# Editing a minibinder against an ArsR-type helix-turn-helix protein

The target, an HTH arsR-type domain-containing protein from Hyphomicrobiales: MTSQPSSGETSSGPPSPGQDFTGRDITVLAGQARKASDVLKALSHETRLLILWLLSENEKSVSELEELLALPQAAVSQQLARLRLDHLVSTRREGRIIHYSITNPEVSAVVTSLYDLLCGTADQES

The starting design, a 65-residue minibinder: SPVAFLVGRLREVAEAVMAGGEPADVPQDVKDFTRMLKRIVERKGVPNAPRYVRELDEILEILSQ

Folding the sequences together gives this model.
């Protein structure tokens, strides 16, 4: 029996074989940064943020998002395709309707809280 | 907390830049988001706001080099 997973490191410990803050950590950091960047880019894009906020309430179809956002179907579909490529939304088929929902509950919670923070900035307008 | 989550994501990007990434790989949207989040944190007075403002300033400096 030689299948034994390597343990992750959580603090200052003895030297870990094959792990250092150079080279190998850069590869891990780049992967984390790419995922973080994808989330942050979506949250920074007005239409994608609004889509995520609407989906944080409940799943919605493209037609519902078109109506709520007052945007053409192609524009909504393009943003949903981007969100799906970044693994931020998932689909569920119900008969002829495709429903979109947020994939990650942490993202859903952040979007809800971010909207509350943004809506509560009315006093900065003066 | 939502602010801690967002600052954590921004720090991950900043750490990649410090480890040898180029700031040109950081989209302008991420820098604009960092500035916006800093303003929100300052105006709303969230818990630990002074610490988050310092972290966001550090992050923004790294992302803008």
């Amino acid at each position: 029996m030689t299948s034994q997973p390597s343990s992750g490191e959580t603090s200052s410990g003895p030297p870990s074989p094959g792990q250092d803050f150079t080279g190998r950590d850069i590869t891990v950091l780049a992967g984390q940064a790419r995922k973080a960047s994808d989330v942050l880019k979506a949250l920074s894009h007005e239409t994608r943020l609004l889509i995520l906020w609407l989906l944080s309430e409940n799943e919605k179809s493209v037609s519902e998002l078109e109506e709520l956002l007052a945007l053409p179907q192609a524009a909504v579909s393009q943003q949903l395709a981007r969100l799906r490529l970044d693994h931020l939304v998932s689909t569920r088929r119900e008969g002829r309707i495709i429903h979109y929902s947020i994939t990650n509950p942490e993202v859903s919670a952040v979007v809800t809280s971010l909207y509350d923070l943004l809506c509560g900035t009315a006093d900065q307008e003066s | 907390s939502p602010v801690a989550f967002l600052v954590g994501r921004l720090r991950e990007v900043a750490e990649a830049v410090m480890a040898g990434g180029e700031p040109a790989d950081v989209p302008q949207d991420v820098k604009d988001f960092t500035r916006m989040l800093k303003r929100i944190v300052e105006r709303k007075g969230v818990p630990n706001a002074p610490r988050y403002v310092r972290e966001l300033d550090e992050i923004l400096e790294i992302l803008s080099q």

The site lay on two helical stretches of the target, I26 to S44 and A109 to A122. It was largely hydrophobic, rich in leucine and alanine, with polar residues such as R34, S37 and K41 among them. The binder faced it with its first and second helices. All structures and binding effects described here were computed, not measured.

## Round 1: A16R

A16, in the binder's first helix, only grazed target L29 and A33. With arginine in its place, the binder was predicted to underperform the starting design. The variant had no reliable pose, so I can only suggest that a long, charged side chain suited these nonpolar neighbours poorly.

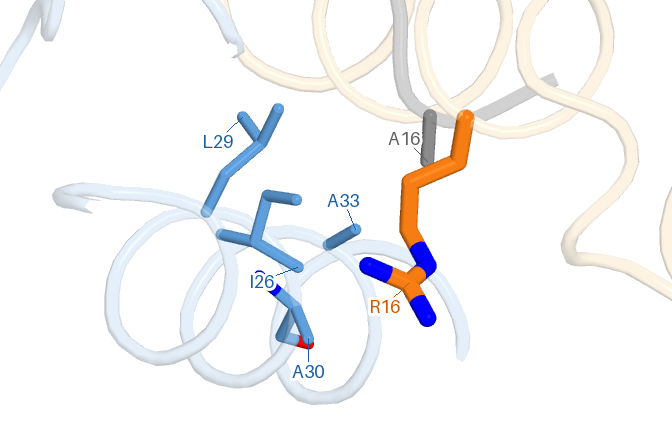
Binder edit A16R near target I26, L29, A30 and A33, with the old side chain gray, the new one orange and target residues blue. Throughout, dashed lines are the polar contacts of just the one model drawn; some don't hold up in repeat predictions, and the text doesn't count them.

## Round 2: F5K

Binder F5, early in the first helix, rested against target V110. With lysine there, predicted affinity fell below that of the starting design. The complex could not be modelled with confidence, but trading an aromatic ring for a charge plausibly cost a hydrophobic contact.

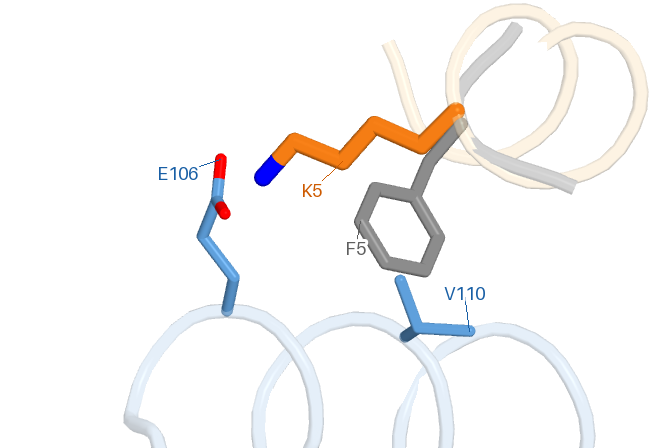
F5K laid onto the earlier design's pose, with target E106 and V110.

## Round 3: L6V

Next along the binder, L6 contacted target V110 and L114. Binding of the valine variant was predicted to be impaired, and its placement was uncertain. Valine is shorter and less comfortable in a helix, so it may have failed to fill the space leucine occupied.

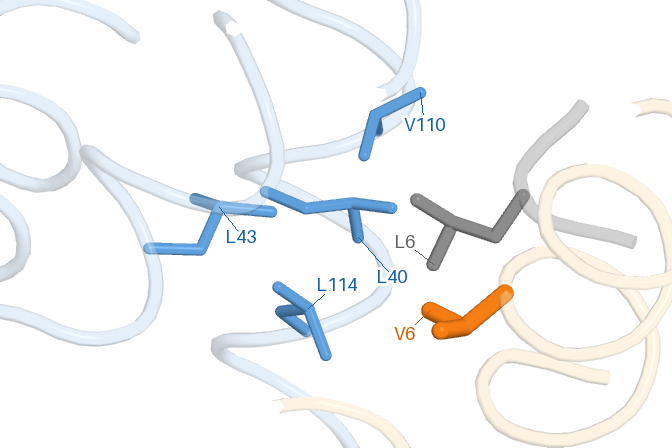
L6V with target L40, L43, V110 and L114.

## Round 4: L6F

The same leucine, against target V110 and L114, became phenylalanine. This variant was expected to bind less tightly than the starting design, and it too lacked a dependable pose. With both a smaller and a larger hydrophobic residue losing ground, the position probably depended on shape.

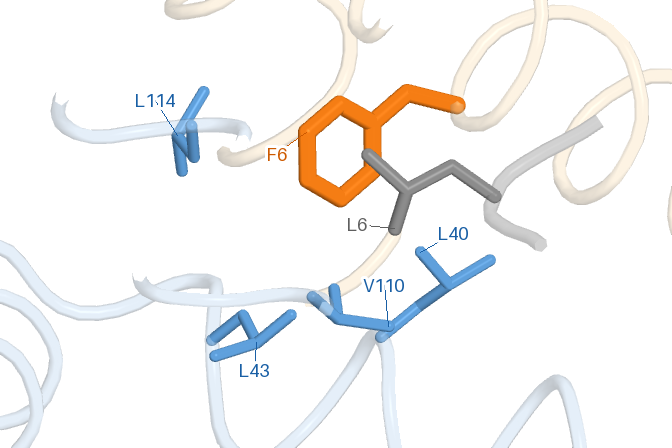
L6F with target L40, L43, V110 and L114.

## Round 5: A16K

Binder A16, in marginal contact with target L29 and A33, was changed to lysine. With this edit included, the binder was predicted to trail the starting design. No trustworthy pose emerged. As with arginine, length or positive charge may have been the trouble, and these two variants could not separate them.

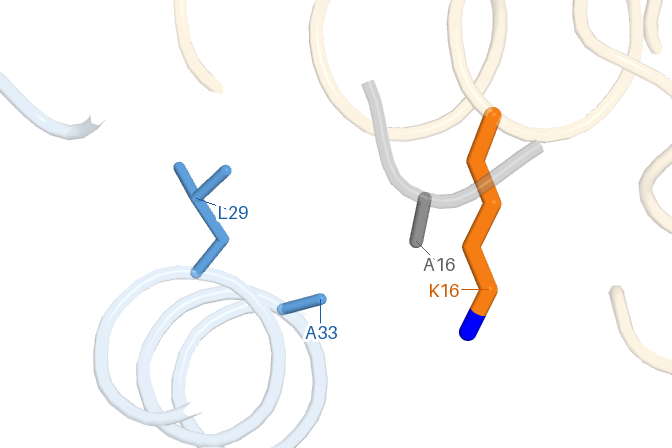
A16K with target L29 and A33.

## Round 6: R9F

R9, in the binder's first helix, lay against target L40. With phenylalanine there, predicted affinity rose far above that of the starting design, and this became the best design so far.

The ring kept target L40 and added I26, L29, A30 and V110, bridging both stretches of the site. The pose shifted, bringing binder F5 against target I26, binder V13 against target A30, and binder A16 against target G31. Most likely the arginine had held a charge at the edge of a hydrophobic cluster that phenylalanine could join.

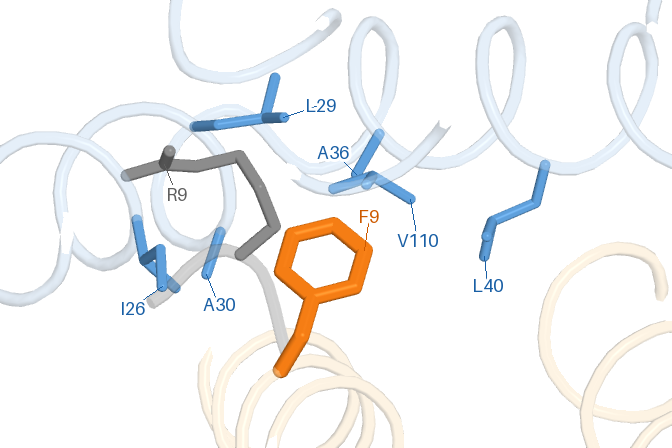
R9F with target I26, L29, A30, A36, L40 and V110.

## Round 7: E22D

With R9F carried forward, binder E22, in the loop between the first two helices, leaned on target A33. Binding was predicted to be impaired by aspartate. The shorter side chain hardly reached that alanine, while binder F9 lost target A30 and binder V17 lost target A33. The charge was unchanged, so reach was the likelier issue.

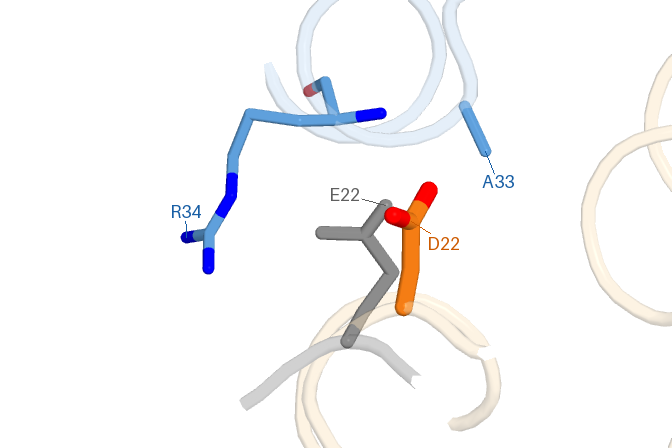
E22D with target A33 and R34.

## Round 8: D29N

D29, in the binder's second helix, hydrogen-bonded to target S37 and touched K41. The asparagine variant was predicted to bind more tightly than the best design so far, and replaced it.

N29 kept both interactions and settled more closely against target S37, which also gained a hydrogen bond with the backbone of binder V26. The aspartate had formed no salt bridge with target K41, so its charge may have bought little. A neutral amide is generally cheaper to bury and can still hydrogen-bond.

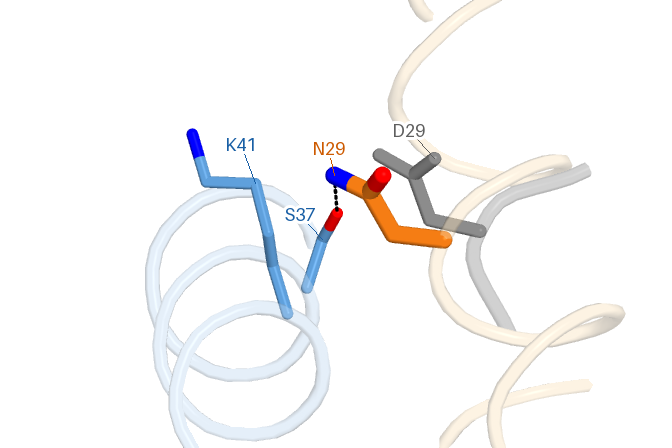
D29N with target S37 and K41.

## Round 9: E12P

The best design so far now held R9F and D29N. Its E12, in the first helix, just brushed target T27 and A30. With proline there, the binder was predicted to perform about as well, and the edit was not kept.

P12 contacted target A30. Binder P2 gained target L117, while binder V26 lost target A33. Proline usually strains a helix, and these contacts did not explain why it was tolerated.

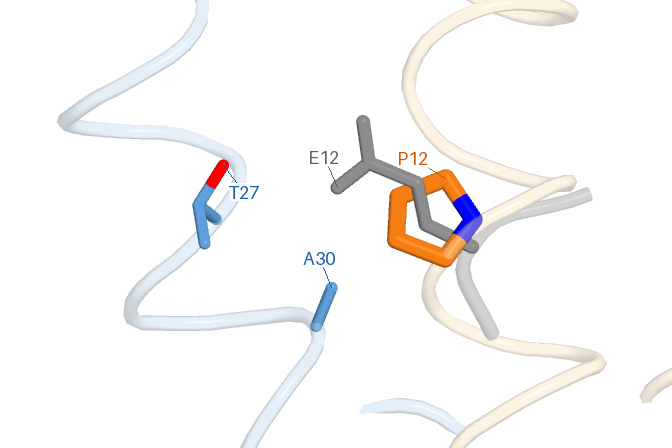
E12P with target T27 and A30.

## Round 10: E22R

Binder E22, the loop residue against target A33, became arginine. Predicted affinity roughly matched the best design so far, which stayed in place. R22 kept the contact with that alanine. Taken with the aspartate result, this suggested that a long side chain mattered more here than the sign of its charge.

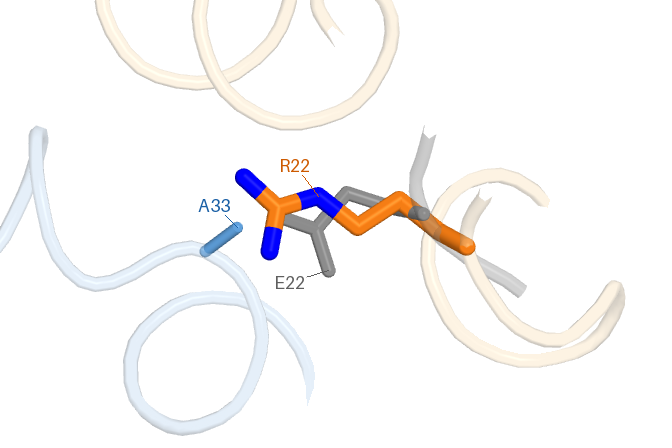
E22R with target A33.

## Round 11: E12R

Binder E12, on the fringe of target T27 and A30, also became arginine. Predicted binding was essentially unchanged, and the edit was set aside. R12 made fuller contact with both residues, while binder P2 gained target D116 and binder M36 lost target S44. Since glutamate, proline and arginine fared alike, this position probably contributed little.

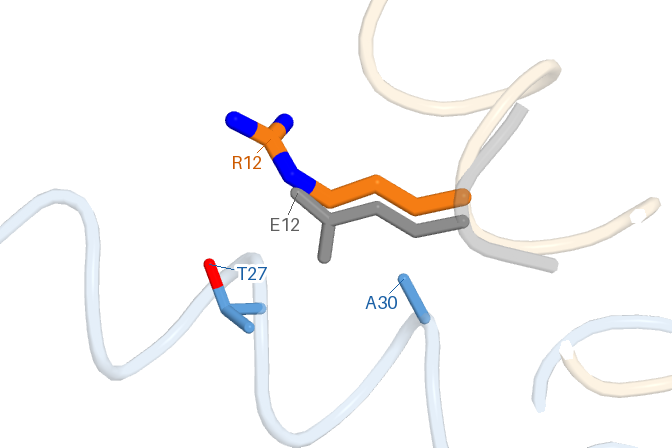
E12R with target T27 and A30.

## Round 12: V17F

V17, late in the binder's first helix, sat against target A33. The phenylalanine variant was predicted to bind far less tightly than the best design so far.

F17 still touched target A33, but binder E22 no longer did. Binder F9 lost target A30, and the salt bridge from binder D25 to target R34 broke. Binder E12 gained target I26, and binder N29 hydrogen-bonded to the backbone of target S37, evidently without compensating. The ring seemed to have crowded its neighbours out of position.

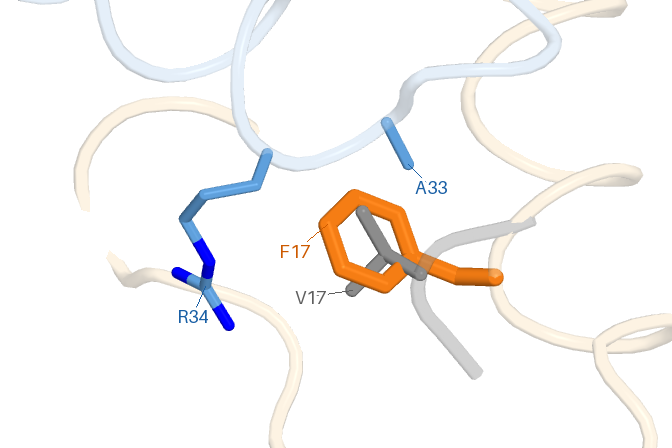
V17F with target A33 and R34.

## Round 13: F33W

F33, in the binder's second helix, nestled among target L40, L43 and L114. With tryptophan included, the binder was predicted to fall far short of the best design so far.

W33 retained all three leucines and even hydrogen-bonded to the backbone of target L40. However, binder N29 lost its close fit against target S37, and binder M36 lost target S44. The larger ring may have wedged the second helix away.

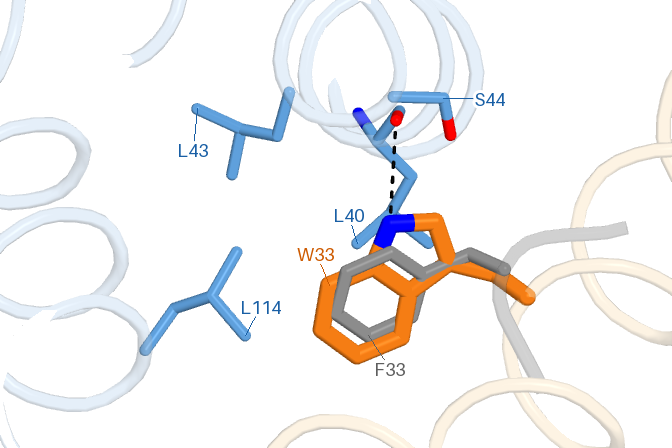
F33W with target L40, L43, S44 and L114.

## Round 14: F33Y

The same binder phenylalanine, among target L40, L43 and L114, became tyrosine. Predicted affinity dropped far below that of the best design so far.

The leucine contacts persisted, and binder S1 and P47 picked up target E125, so the contacts alone did not explain the loss. Tyrosine and tryptophan both add bulk and a polar group, and I suspect this leucine pocket had little tolerance for that combination.

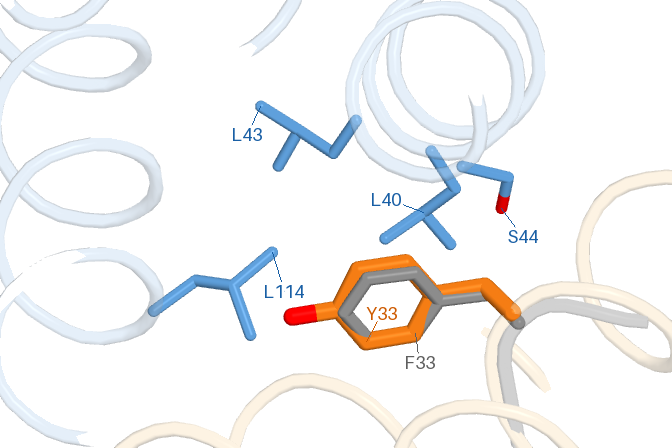
F33Y with target L40, L43, S44 and L114.

## Round 15: V26N

V26, early in the binder's second helix, contacted target A33, R34 and S37, and its backbone hydrogen-bonded to that serine. With asparagine, binding was predicted to be severely impaired.

N26 touched and hydrogen-bonded to target S37 but gave up A33 and R34. Binder V30 lost target S37 and binder M36 lost target S44, although binder P2 and P47 gained target L117 and D123, respectively. A polar amide was apparently a poor substitute for valine's nonpolar surface.

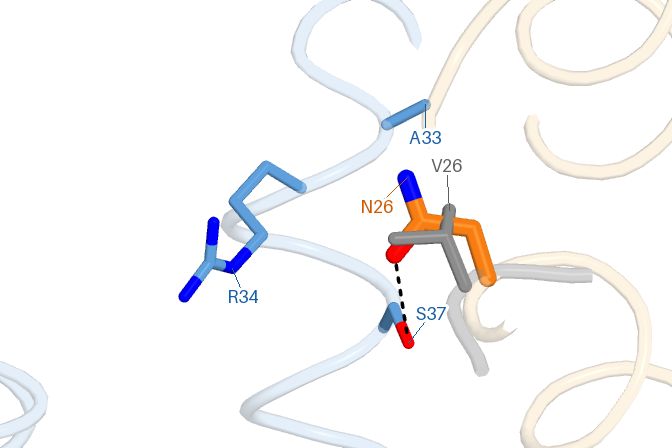
V26N with target A33, R34 and S37.

## Round 16: V17W

Binder V17, against target A33, was changed to tryptophan. This variant was expected to bind less tightly than the best design so far.

W17 scarcely met target A33. Binder E22 lost that alanine, and target R34 lost both binder V26 and its salt bridge with binder D25. Binder P2, F9 and P23 gained target L117, A36 and R34, respectively. Both aromatics thus disturbed the same corner, probably through bulk, though the larger one cost less, so size was not the whole story.

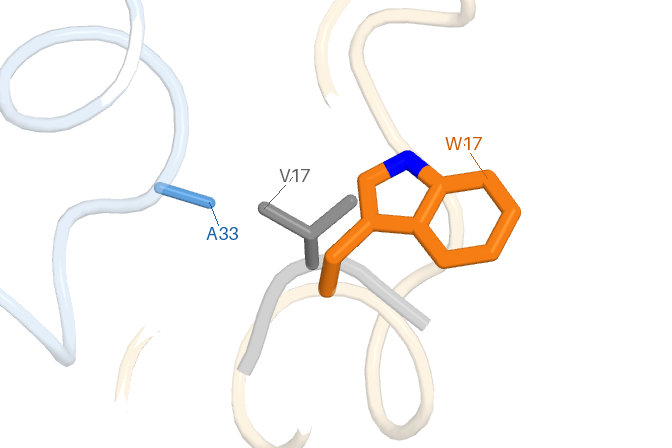
V17W with target A33.

## Round 17: D25L

D25, near the start of the binder's second helix, formed a salt bridge with target R34. With leucine there, the binder was predicted to underperform the best design so far.

L25 only skimmed target S37. Binder E22 took over the salt bridge, but both it and binder V26 lost target A33. The aspartate had probably served twice, pairing with the arginine and leaving the loop free to cover the alanine.

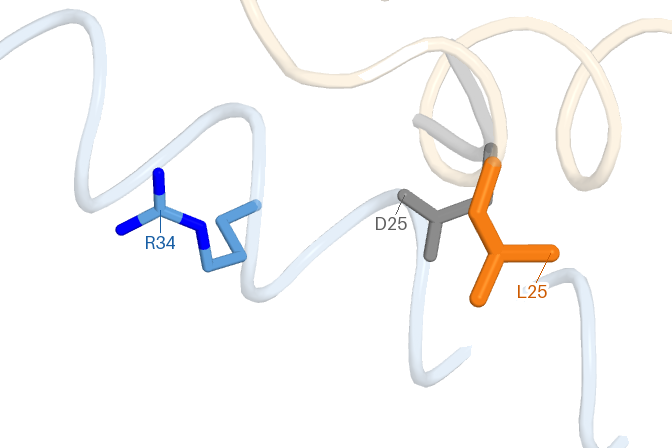
D25L with target R34.

## Round 18: V26A

Binder V26, which spanned target A33, R34 and S37, was trimmed to alanine. Predicted affinity decreased relative to the best design so far.

A26 kept only a faint contact with target S37. Binder F5 and F9 lost target I26, and F9 also lost target A30, while binder P2 and P23 gained target D116 and R34, respectively. Together with the asparagine result, this suggested that valine's nonpolar bulk helped seat the whole binder.

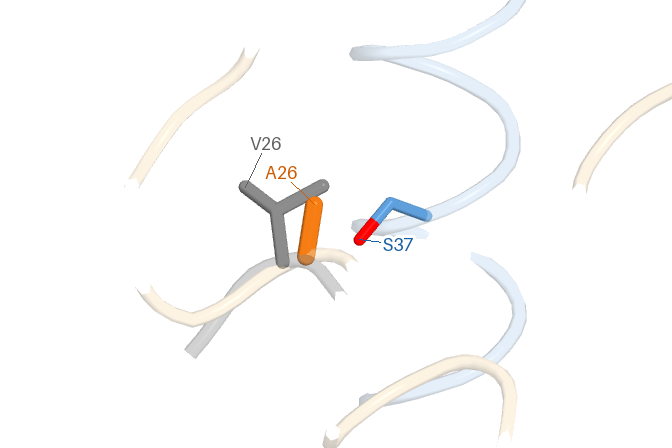
V26A with target S37, the old binder laid onto the new pose.

## The final design

The best design overall came from round 8 and carried R9F and D29N. It was predicted to bind far better than the starting design, with a confidently modelled interface.

Its sequence: SPVAFLVGFLREVAEAVMAGGEPADVPQNVKDFTRMLKRIVERKGVPNAPRYVRELDEILEILSQ

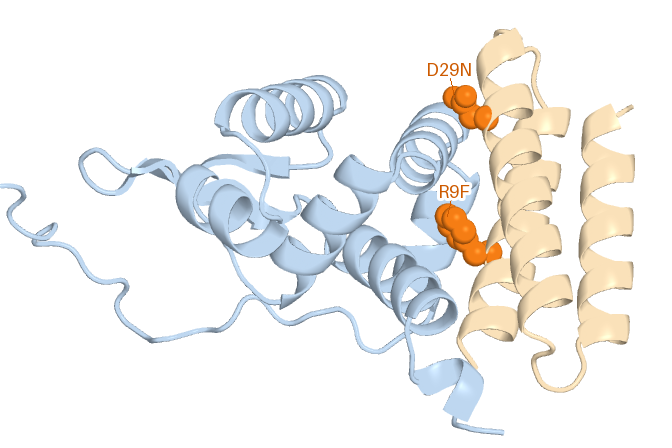
The whole final complex, with the target pale blue, the binder pale orange and the side chains changed by R9F and D29N as orange spheres.

## What this target wants from a binder

The predictions favored a well-fitted hydrophobic core. Phenylalanine at binder position 9 brought the largest gain, linking target I26, L29, A30, L40 and V110. Binder position 33 preferred phenylalanine to tyrosine or tryptophan among target L40, L43 and L114. In the starting design, binder position 5 preferred phenylalanine to lysine, and position 6 preferred leucine to valine or phenylalanine. Binder L10, V13, V30, M36, I40 and K44 also contacted the target but were never varied.

Around target A33, R34 and S37, the models favored compact valines at binder positions 17 and 26, aspartate at 25 to pair with the arginine, and neutral asparagine at 29 beside the serine. Binder position 22 did best with a long side chain of either charge, and position 12 was permissive.

The predictions argued against aromatics at binder position 17, a smaller or polar residue at 26, and long cations at 16, though the last were tried only before the pose shifted. They also gave little reason to chase an extra hydrogen bond at the expense of the surrounding hydrophobic fit.